# Substitutions in a minibinder against a bacterial archease domain

The binder covered a largely acidic surface of its target, a bacterial archease domain-containing protein. This surface combined a helical face with neighbouring strands and loops, and exposed tyrosines lay among its carboxylates.

Target sequence: MKKEFELLAHTADIKLRVYAQDRAELLRHALMGMFQSVRPQVPGCVVKEGRVLCSHLPISREVAVQSPDFEALLVDFLSEALYLSDVHNEAYFDATIHELDEKHVRATLRGAAITGFEVTEIKAVTYHDLVVRQELDGSWLAEIVFDI

Starting minibinder, 94 residues: VEREFERLRRIMNELLNSERLEELVYRFIRRARNKREFLETIYRERFEGYEDRIFDLAERLDGAARERYRRVLRRIRLRFFYRLEYLYDRVAAR

Structure prediction before any mutation:
Amino acid sequence: MKKEFELLAHTADIKLRVYAQDRAELLRHALMGMFQSVRPQVPGCVVKEGRVLCSHLPISREVAVQSPDFEALLVDFLSEALYLSDVHNEAYFDATIHELDEKHVRATLRGAAITGFEVTEIKAVTYHDLVVRQELDGSWLAEIVFDI
Amino acid sequence: VEREFERLRRIMNELLNSERLEELVYRFIRRARNKREFLETIYRERFEGYEDRIFDLAERLDGAARERYRRVLRRIRLRFFYRLEYLYDRVAAR
């Protein structure tokens, strides 16, 4: 029987909701949530209550990203981290934001070497149902869908 | 291995350049009847050539390096098309 159609490789998604006091913290918390969602296998770290806990993050990677708006900047920042993760076989669990505006971020990602991911692979950070907003009290919220 | 990933980085940077992407969207959105036709046209004009040229490099890599290279390429492909879709939707909503 010949195939009459092809199914997309991503039949289920991961949706992440992120809370922060400012945009820098929003980027940092989004990064943390993204890598925790796929449960990276990190030698020397423990898994406790579904979360990878490391006492030491020996890896530092510099990131500079330029994008057309802040929503795209959030997506590009996370996408850059995924790129570095693939190239170096690493996962990142913290970041220091050095420079940030509506269209640009410069940061240092902090992480560790991995042997793989336990649960799933993120194929892409998407714009589907993307939410980025500041709340009335000045805090920030984002909702991001990952293609898996 | 490093040379191949450096080439992928340069291709990704060229493909994701914001000004060039917005120009592509404005130029082709008027010619396309819908989002699907738009994305297919951009694939033929811009991305297909890049994918073909770097495919041969992956075959010269071994084992784990080849798999990592293919993952990165797939990821660049998806990132490009999701960005185009985002930009298309913004322009079409005007």
């Amino acid at each position: 029987m010949k195939k009459e159609f092809e199914l997309l490789a991503h039949t289920a998604d991961i949706k992440l909701r992120v809370y922060a006091q400012d945009r820098a913290e929003l980027l940092r918390h989004a990064l943390m949530g993204m890598f925790q969602s796929v449960r990276p296998q990190v030698p020397g770290c423990v898994v406790k209550e579904g979360r990878v806990l490391c006492s030491h993050l020996p890896i530092s990677r510099e990131v500079a990203v330029q994008s057309p708006d802040f929503e795209a900047l959030l997506v590009d920042f996370l996408s850059e981290a995924l790129y570095l993760s693939d190239v170096h076989n690493e996962a990142y669990f913290d970041a220091t934001i050095h420079e940030l505006d509506e269209k640009h971020v410069r940061a240092t990602l902090r992480g560790a070497a991995i042997t793989g991911f336990e649960v799933t692979e993120i194929k892409a950070v998407t714009y589907h149902d993307l939410v980025v907003r500041q709340e009335l009290d000045g805090s920030w919220l984002a909702e991001i869908v990952f293609d898996i | 291995v490093e040379r191949e990933f450096e080439r992928l980085r340069r291709i990704m940077n060229e493909l994701l350049n914001s000004e060039r992407l917005e120009e592509l969207v404005y130029r082709f959105i008027r010619r396309a009847r819908n989002k699907r036709e738009f994305l297919e046209t951009i694939y033929r004009e811009r991305f297909e050539g890049y994918e073909d040229r770097i495919f041969d490099l992956a075959e010269r890599l071994d084992g784990a390096a080849r798999e990592r290279y293919r993952r990165v390429l797939r990821r660049i492909r998806l990132r490009f098309f999701y960005r185009l879709e985002y930009l298309y939707d913004r322009v079409a909503a005007r």

All structures and effects on binding described here came from computational prediction, not from experiments.

The binder's fourth helix supplied most of the starting interface, with additions from helices 1 and 2. Each candidate carried substitutions in the binder and was compared with the baseline, the best design up to that point.

## Candidate 1: p.Arg9Met and p.Arg79Phe

Predicted affinity fell sharply after these substitutions. Binder Arg9 (helix 1) and Arg79 (helix 4) had both formed salt bridges with target Glu80, and Arg79 another with target Asp76. Phenylalanine lay against target Asp76, Ser79 and Tyr127, while methionine only grazed target Tyr83. New hydrogen bonds from binder Asn13 and Asn17 to target Glu80 apparently could not replace the charge pairs. The starting design remained the baseline.

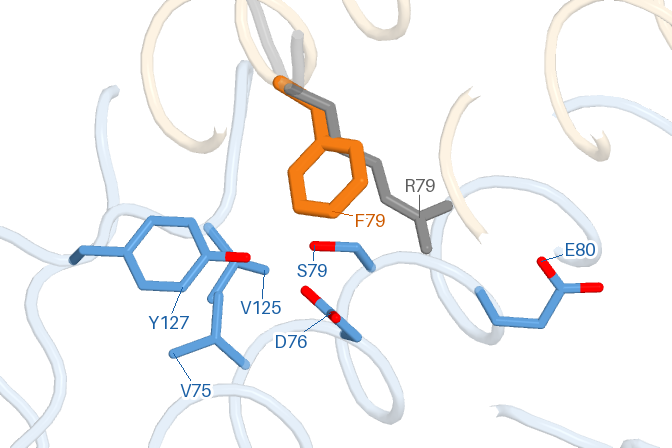
The p.Arg79Phe site, with the old side chain gray, the new one orange and target residues, including Asp76, Ser79, Glu80 and Tyr127, blue. Dashes in these pictures mark polar contacts in a single prediction; the text counts only contacts that most of the models share.

## Candidate 2: p.Glu85Met and p.Tyr86Lys

The modelled complex held together less tightly than the baseline. On helix 4, binder Tyr86 had hydrogen-bonded to target Asp69; lysine paired with target Glu71 instead and still touched target Tyr127. Binder position 85 made no lasting contact in either form, making loss of the tyrosine the likelier cause. Neither substitution was kept.

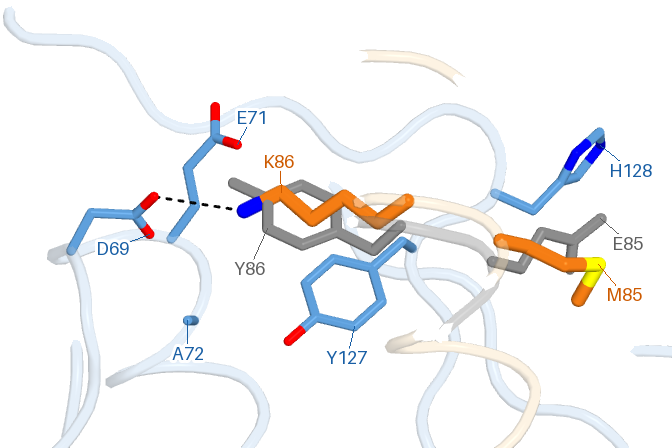
The p.Tyr86Lys and p.Glu85Met sites with target Asp69, Glu71 and Tyr127.

## Candidate 3: p.Val72Ile and p.Arg74Glu

Put simply, this helix 4 pair was predicted to loosen the binder's grip. Isoleucine rested on target Tyr83 and Asp86 as valine had, but reversing the charge at binder position 74 broke a salt bridge to target Glu121, plausibly the main cost. Binder Phe5 and Met12 also lost their contacts. The baseline stood.

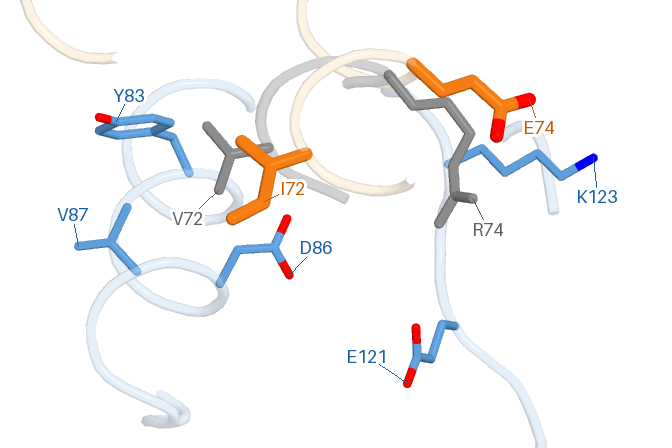
The p.Val72Ile and p.Arg74Glu sites with target Tyr83, Asp86, Glu121 and Lys123.

## Candidate 4: p.Phe5Leu and p.Met12His

These helix 1 substitutions impaired predicted binding. Binder Phe5 had leaned on target Val87 and made a backbone hydrogen bond to target Tyr83, which binder Met12 also touched. Neither replacement held a steady contact, and their effects could not be separated. Both were dropped.

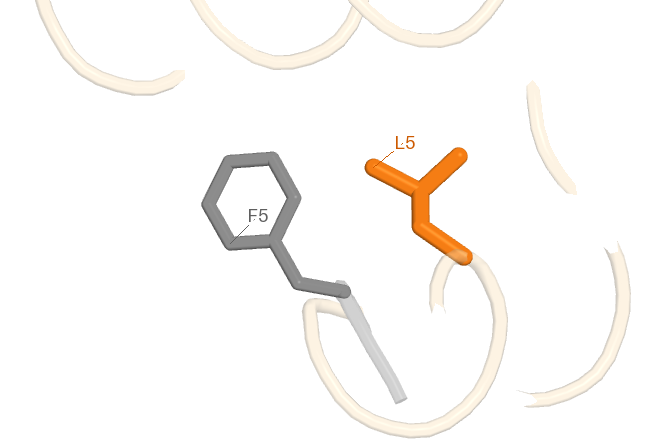
The p.Phe5Leu site, with the old binder overlaid on the new pose and no target residue near enough to draw.

## Candidate 5: p.Met12Ser and p.Glu85Pro

This mutant was expected to bind less avidly than the baseline. Serine, short and polar, lost methionine's contact with target Tyr83. Proline, like the glutamate before it, did not engage the target, but it may have strained helix 4. The pair was set aside.

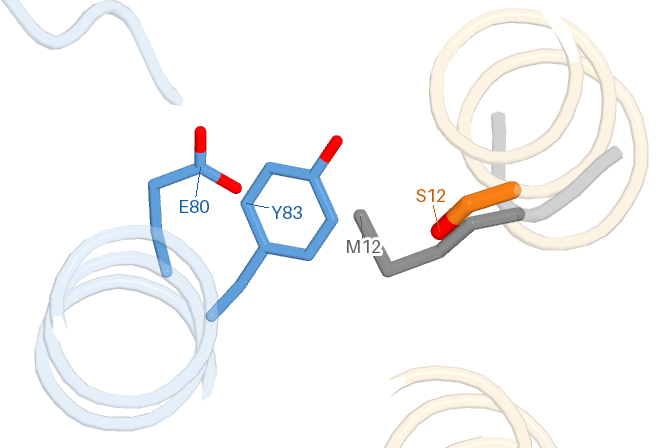
The p.Met12Ser site with target Glu80 and Tyr83.

## Candidate 6: p.Arg75Lys and p.Phe80Tyr

Binding after these helix 4 substitutions improved, as computed. Binder Lys75 preserved arginine's salt bridges to target Asp86 and Glu121 and its hydrogen bond to the target Ile122 backbone, and added packing against target Asp86, Glu121 and Lys123. Binder Arg71 gained a bridge to target Glu121, although binder Arg79 lost its bridge to target Asp76.

Neither ring at binder position 80 made steady contact, so a snugger lysine seemed the likelier explanation, though it was not tested alone. Both substitutions entered the baseline.

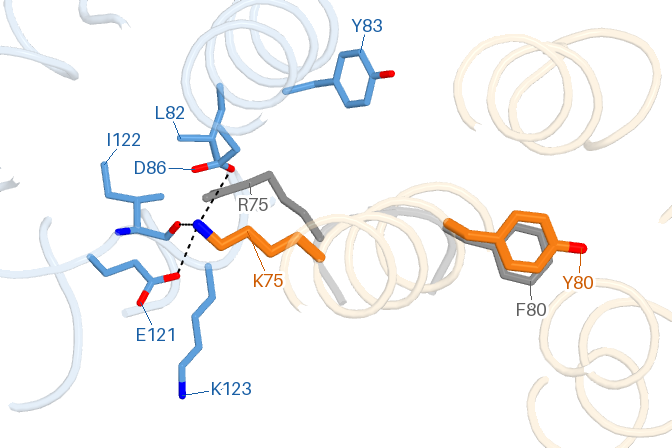
The p.Arg75Lys and p.Phe80Tyr sites with target Asp86, Glu121, Ile122 and Lys123.

## Candidate 7: p.Leu78Asp and p.Arg83Phe

Predicted affinity was essentially unchanged. On helix 4, binder Leu78 had covered target Lys123 and Ala124, whereas aspartate sat near the like charge of target Asp147. Phenylalanine gave up arginine's bridge to target Asp76 but lay against target Pro68 and Tyr127. That nonpolar contact may have offset the poorer electrostatics. The baseline was retained.

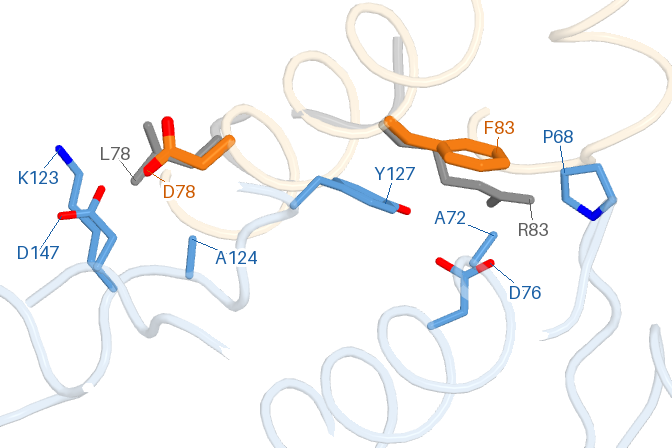
The p.Arg83Phe and p.Leu78Asp sites with target Pro68, Asp76, Tyr127 and Asp147.

## Candidate 8: p.Arg71Leu and p.Arg79Glu

The modelled complex was far weaker than the baseline. Leucine, on helix 4, touched target Glu121 but could not reproduce arginine's bridges to it and to target Asp86. Binder Glu79 stayed against target Ser79 without pairing with target Glu80. Removing two positive charges and adding a negative one presumably suited this acidic face poorly. Neither was kept.

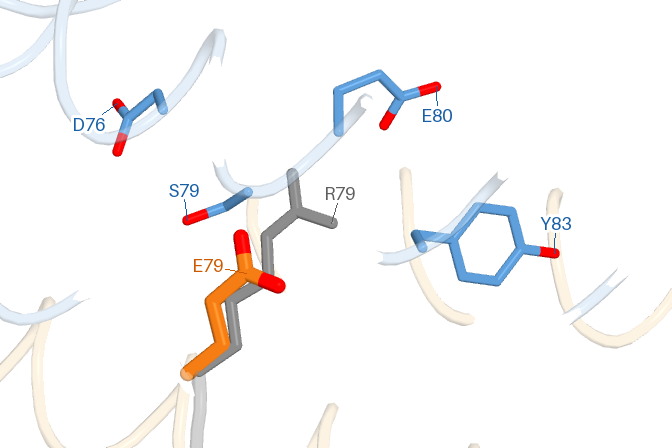
The p.Arg79Glu site with target Asp76, Ser79, Glu80 and Tyr83.

## Candidate 9: p.Arg71Glu and p.Arg79Glu

In short, this binder was predicted to stick much less tightly. The arginines had paired with target Glu80, Asp86 and Glu121, so repulsion was a reasonable inference. However, the variant could not be placed reliably on the target, leaving its contacts unknown. The baseline stood.

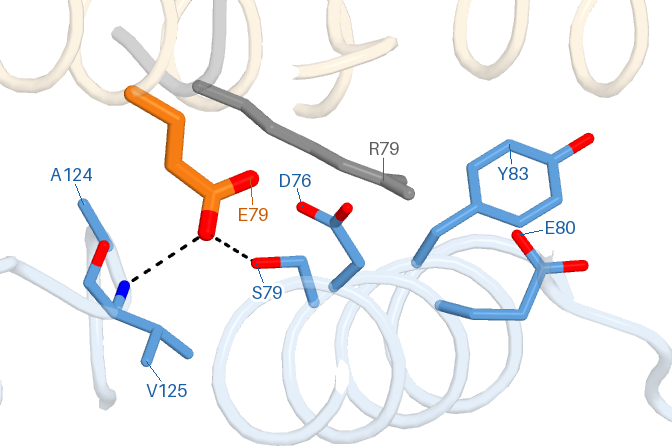
The p.Arg79Glu site with target Asp76, Ser79, Glu80 and Val125.

## Candidate 10: p.Arg9Lys and p.Arg79Ile

Together these severely impaired predicted binding. Binder Lys9 retained arginine's bridge to target Glu80 and its contact with target Tyr83. Binder Ile79 lost its own bridge to that glutamate and scarcely reached target Ser79, suggesting that position 79 accounted for most of the damage. Binder Arg71 and Lys75 also each lost a contact with target Glu121. The pair was discarded.

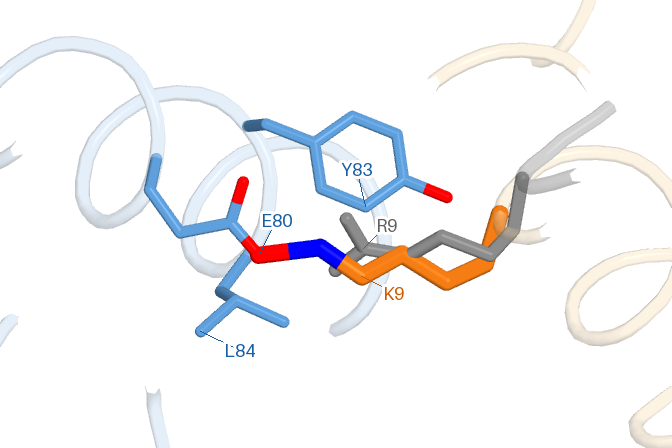
The p.Arg9Lys site with target Glu80, Tyr83 and Leu84.

## Candidate 11: p.Lys75Arg and p.Tyr86Ile

This mutant was expected to bind far less avidly than the baseline. The restored arginine bridged target Asp86 but not Glu121. Isoleucine still touched target Tyr127, yet lacked tyrosine's hydrogen bond to target Asp69 and its contact with target Ala72. Both substitutions may have contributed, and neither was carried forward.

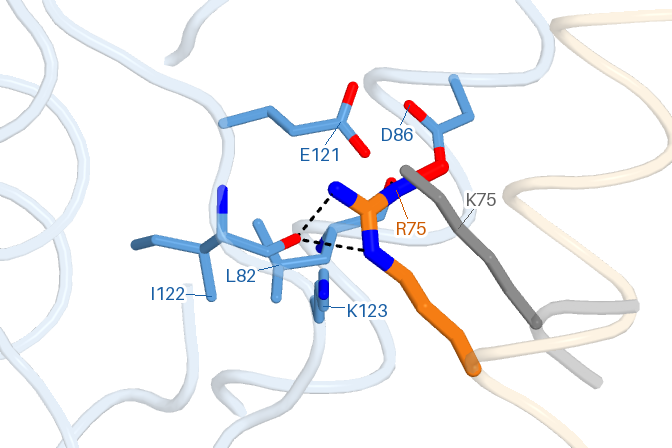
The p.Lys75Arg site with target Leu82, Asp86, Glu121 and Ile122.

## Candidate 12: p.Arg9Ala and p.Glu22Ala

Binding after these truncations was reduced in the prediction. Binder Ala9 could not bridge target Glu80 and only brushed target Tyr83. Binder Glu22, on helix 2, had merely skimmed target Pro68, so the arginine was probably the greater loss. The baseline did not change.

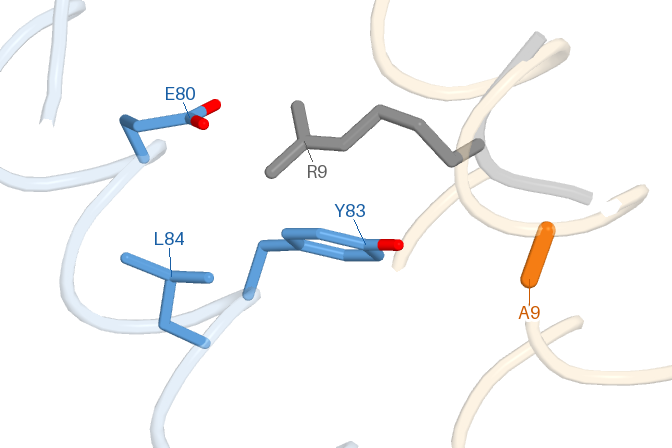
The p.Arg9Ala site with target Glu80, Tyr83 and Leu84.

## Candidate 13: p.Ser18Val and p.Leu78Lys

Predicted affinity rose after these substitutions. On helix 2, valine settled against target Pro68, which serine had hardly reached. Binder Lys78 kept leucine's packing on target Lys123 and Ala124 while adding a salt bridge to target Asp147, as lysine's hydrocarbon stem and charged tip allow. Binder Arg83 also gained a hydrogen bond to the target Gln66 backbone. Either substitution could have helped, and both joined the baseline.

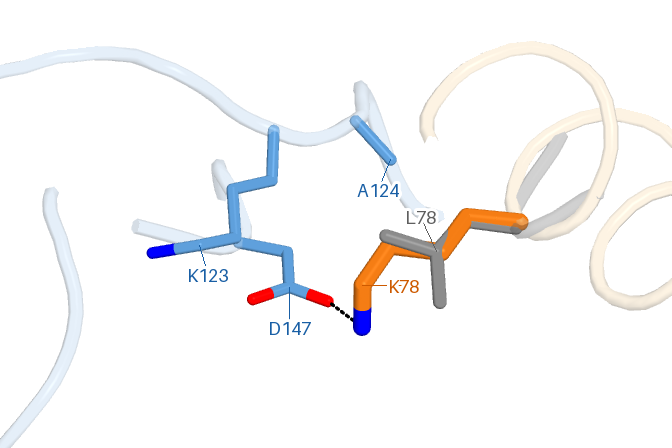
The p.Leu78Lys site with target Lys123, Ala124 and Asp147.

## Candidate 14: p.Arg68Lys and p.Val72Ile

The modelled complex was about as tight as the baseline. Binder Lys68, on helix 4, maintained the hydrogen bond to the target Val87 backbone and added some packing there. Isoleucine covered target Tyr83, Asp86 and Val87 as valine had. These conservative exchanges were not adopted.

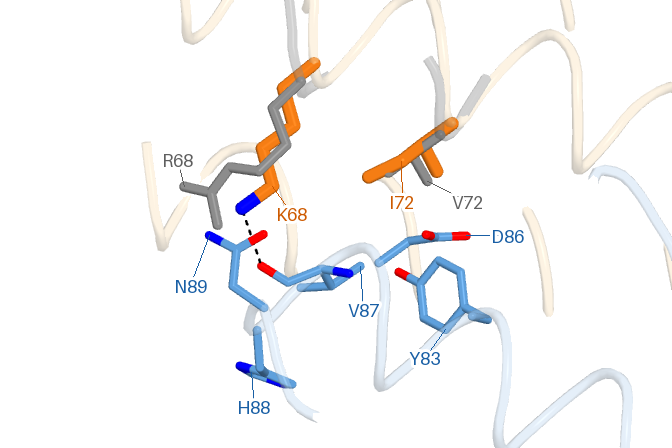
The p.Val72Ile and p.Arg68Lys sites with target Tyr83, Asp86 and Val87.

## Candidate 15: p.Phe5Ala and p.Arg68Lys

Put simply, this pair was predicted to make the binder stick more tightly. Alanine surrendered most of phenylalanine's contact with target Val87, while lysine preserved the hydrogen bond to that residue's backbone. Target Tyr83 gained contact with binder Leu8 and lost it with binder Val72. Helix 1 may have settled differently, but the contacts did not clearly explain the gain. Both substitutions entered the baseline.

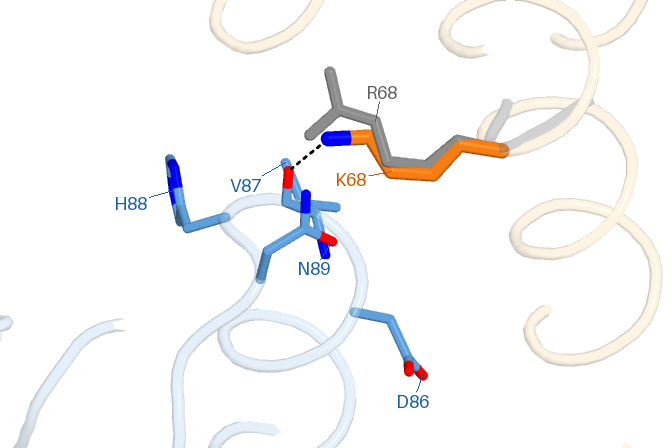
The p.Arg68Lys site with target Asp86, Val87, His88 and Asn89.

## Candidate 16: p.Arg71Lys and p.Val72Ile

These made no appreciable difference to predicted binding. Lysine kept arginine's bridge to target Glu121, and isoleucine kept valine's contacts with target Asp86 and Val87, consistent with their similar chemistry. The baseline was retained.

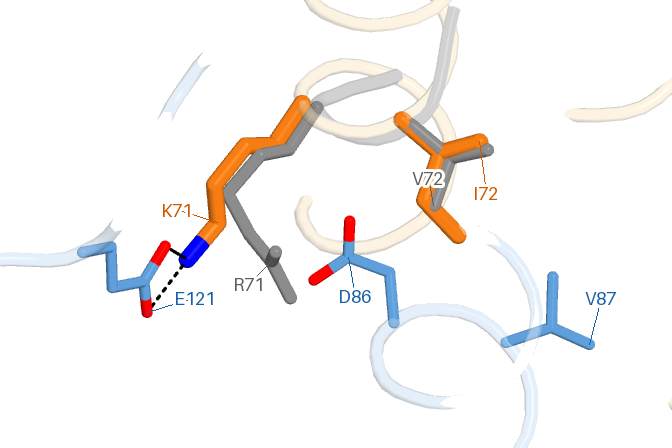
The p.Val72Ile and p.Arg71Lys sites with target Asp86, Val87 and Glu121.

## The resulting design

Candidate 15 was the best overall, carrying p.Phe5Ala, p.Ser18Val, p.Arg68Lys, p.Arg75Lys, p.Leu78Lys and p.Phe80Tyr. Its interface was modelled with confidence, and its predicted binding was far better than that of the starting design.

Final sequence: VEREAERLRRIMNELLNVERLEELVYRFIRRARNKREFLETIYRERFEGYEDRIFDLAERLDGAAREKYRRVLRKIRKRYFYRLEYLYDRVAAR

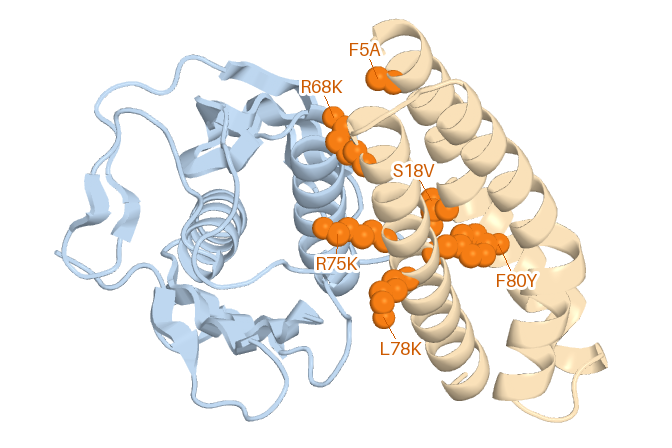
The whole final complex, with the target pale blue, the binder pale orange and side chains that differ from the start as orange spheres.

## What this target wants from a binder

The predictions favored long, positively charged side chains along helix 4: binder Arg71 and Lys75 by target Glu121, Lys75 also by target Asp86, Lys78 by target Asp147, and Arg79 by target Glu80, supported by Arg9 from helix 1. Binder Arg83 and Arg90 paired with target Asp76 and Asp69, although the former was replaced in one pair without net cost and the latter was never varied.

They also favored tyrosine at binder position 86, which, like the unvaried binder Tyr82, combined packing on target Tyr127 with a hydrogen bond to an aspartate. Nonpolar side chains suited the flanks: binder Leu8 and Met12 on target Tyr83, binder Val18 on target Pro68, and valine or isoleucine at binder position 72. A large ring at binder position 5 was unnecessary.

The predictions argued most strongly against replacing binder Arg79, since every candidate that did so fared far worse. Removing the positive charge at binder position 9, 71 or 74, or replacing binder Met12 or Tyr86, also accompanied losses. Because substitutions always came in pairs, these preferences for individual positions remained inferences.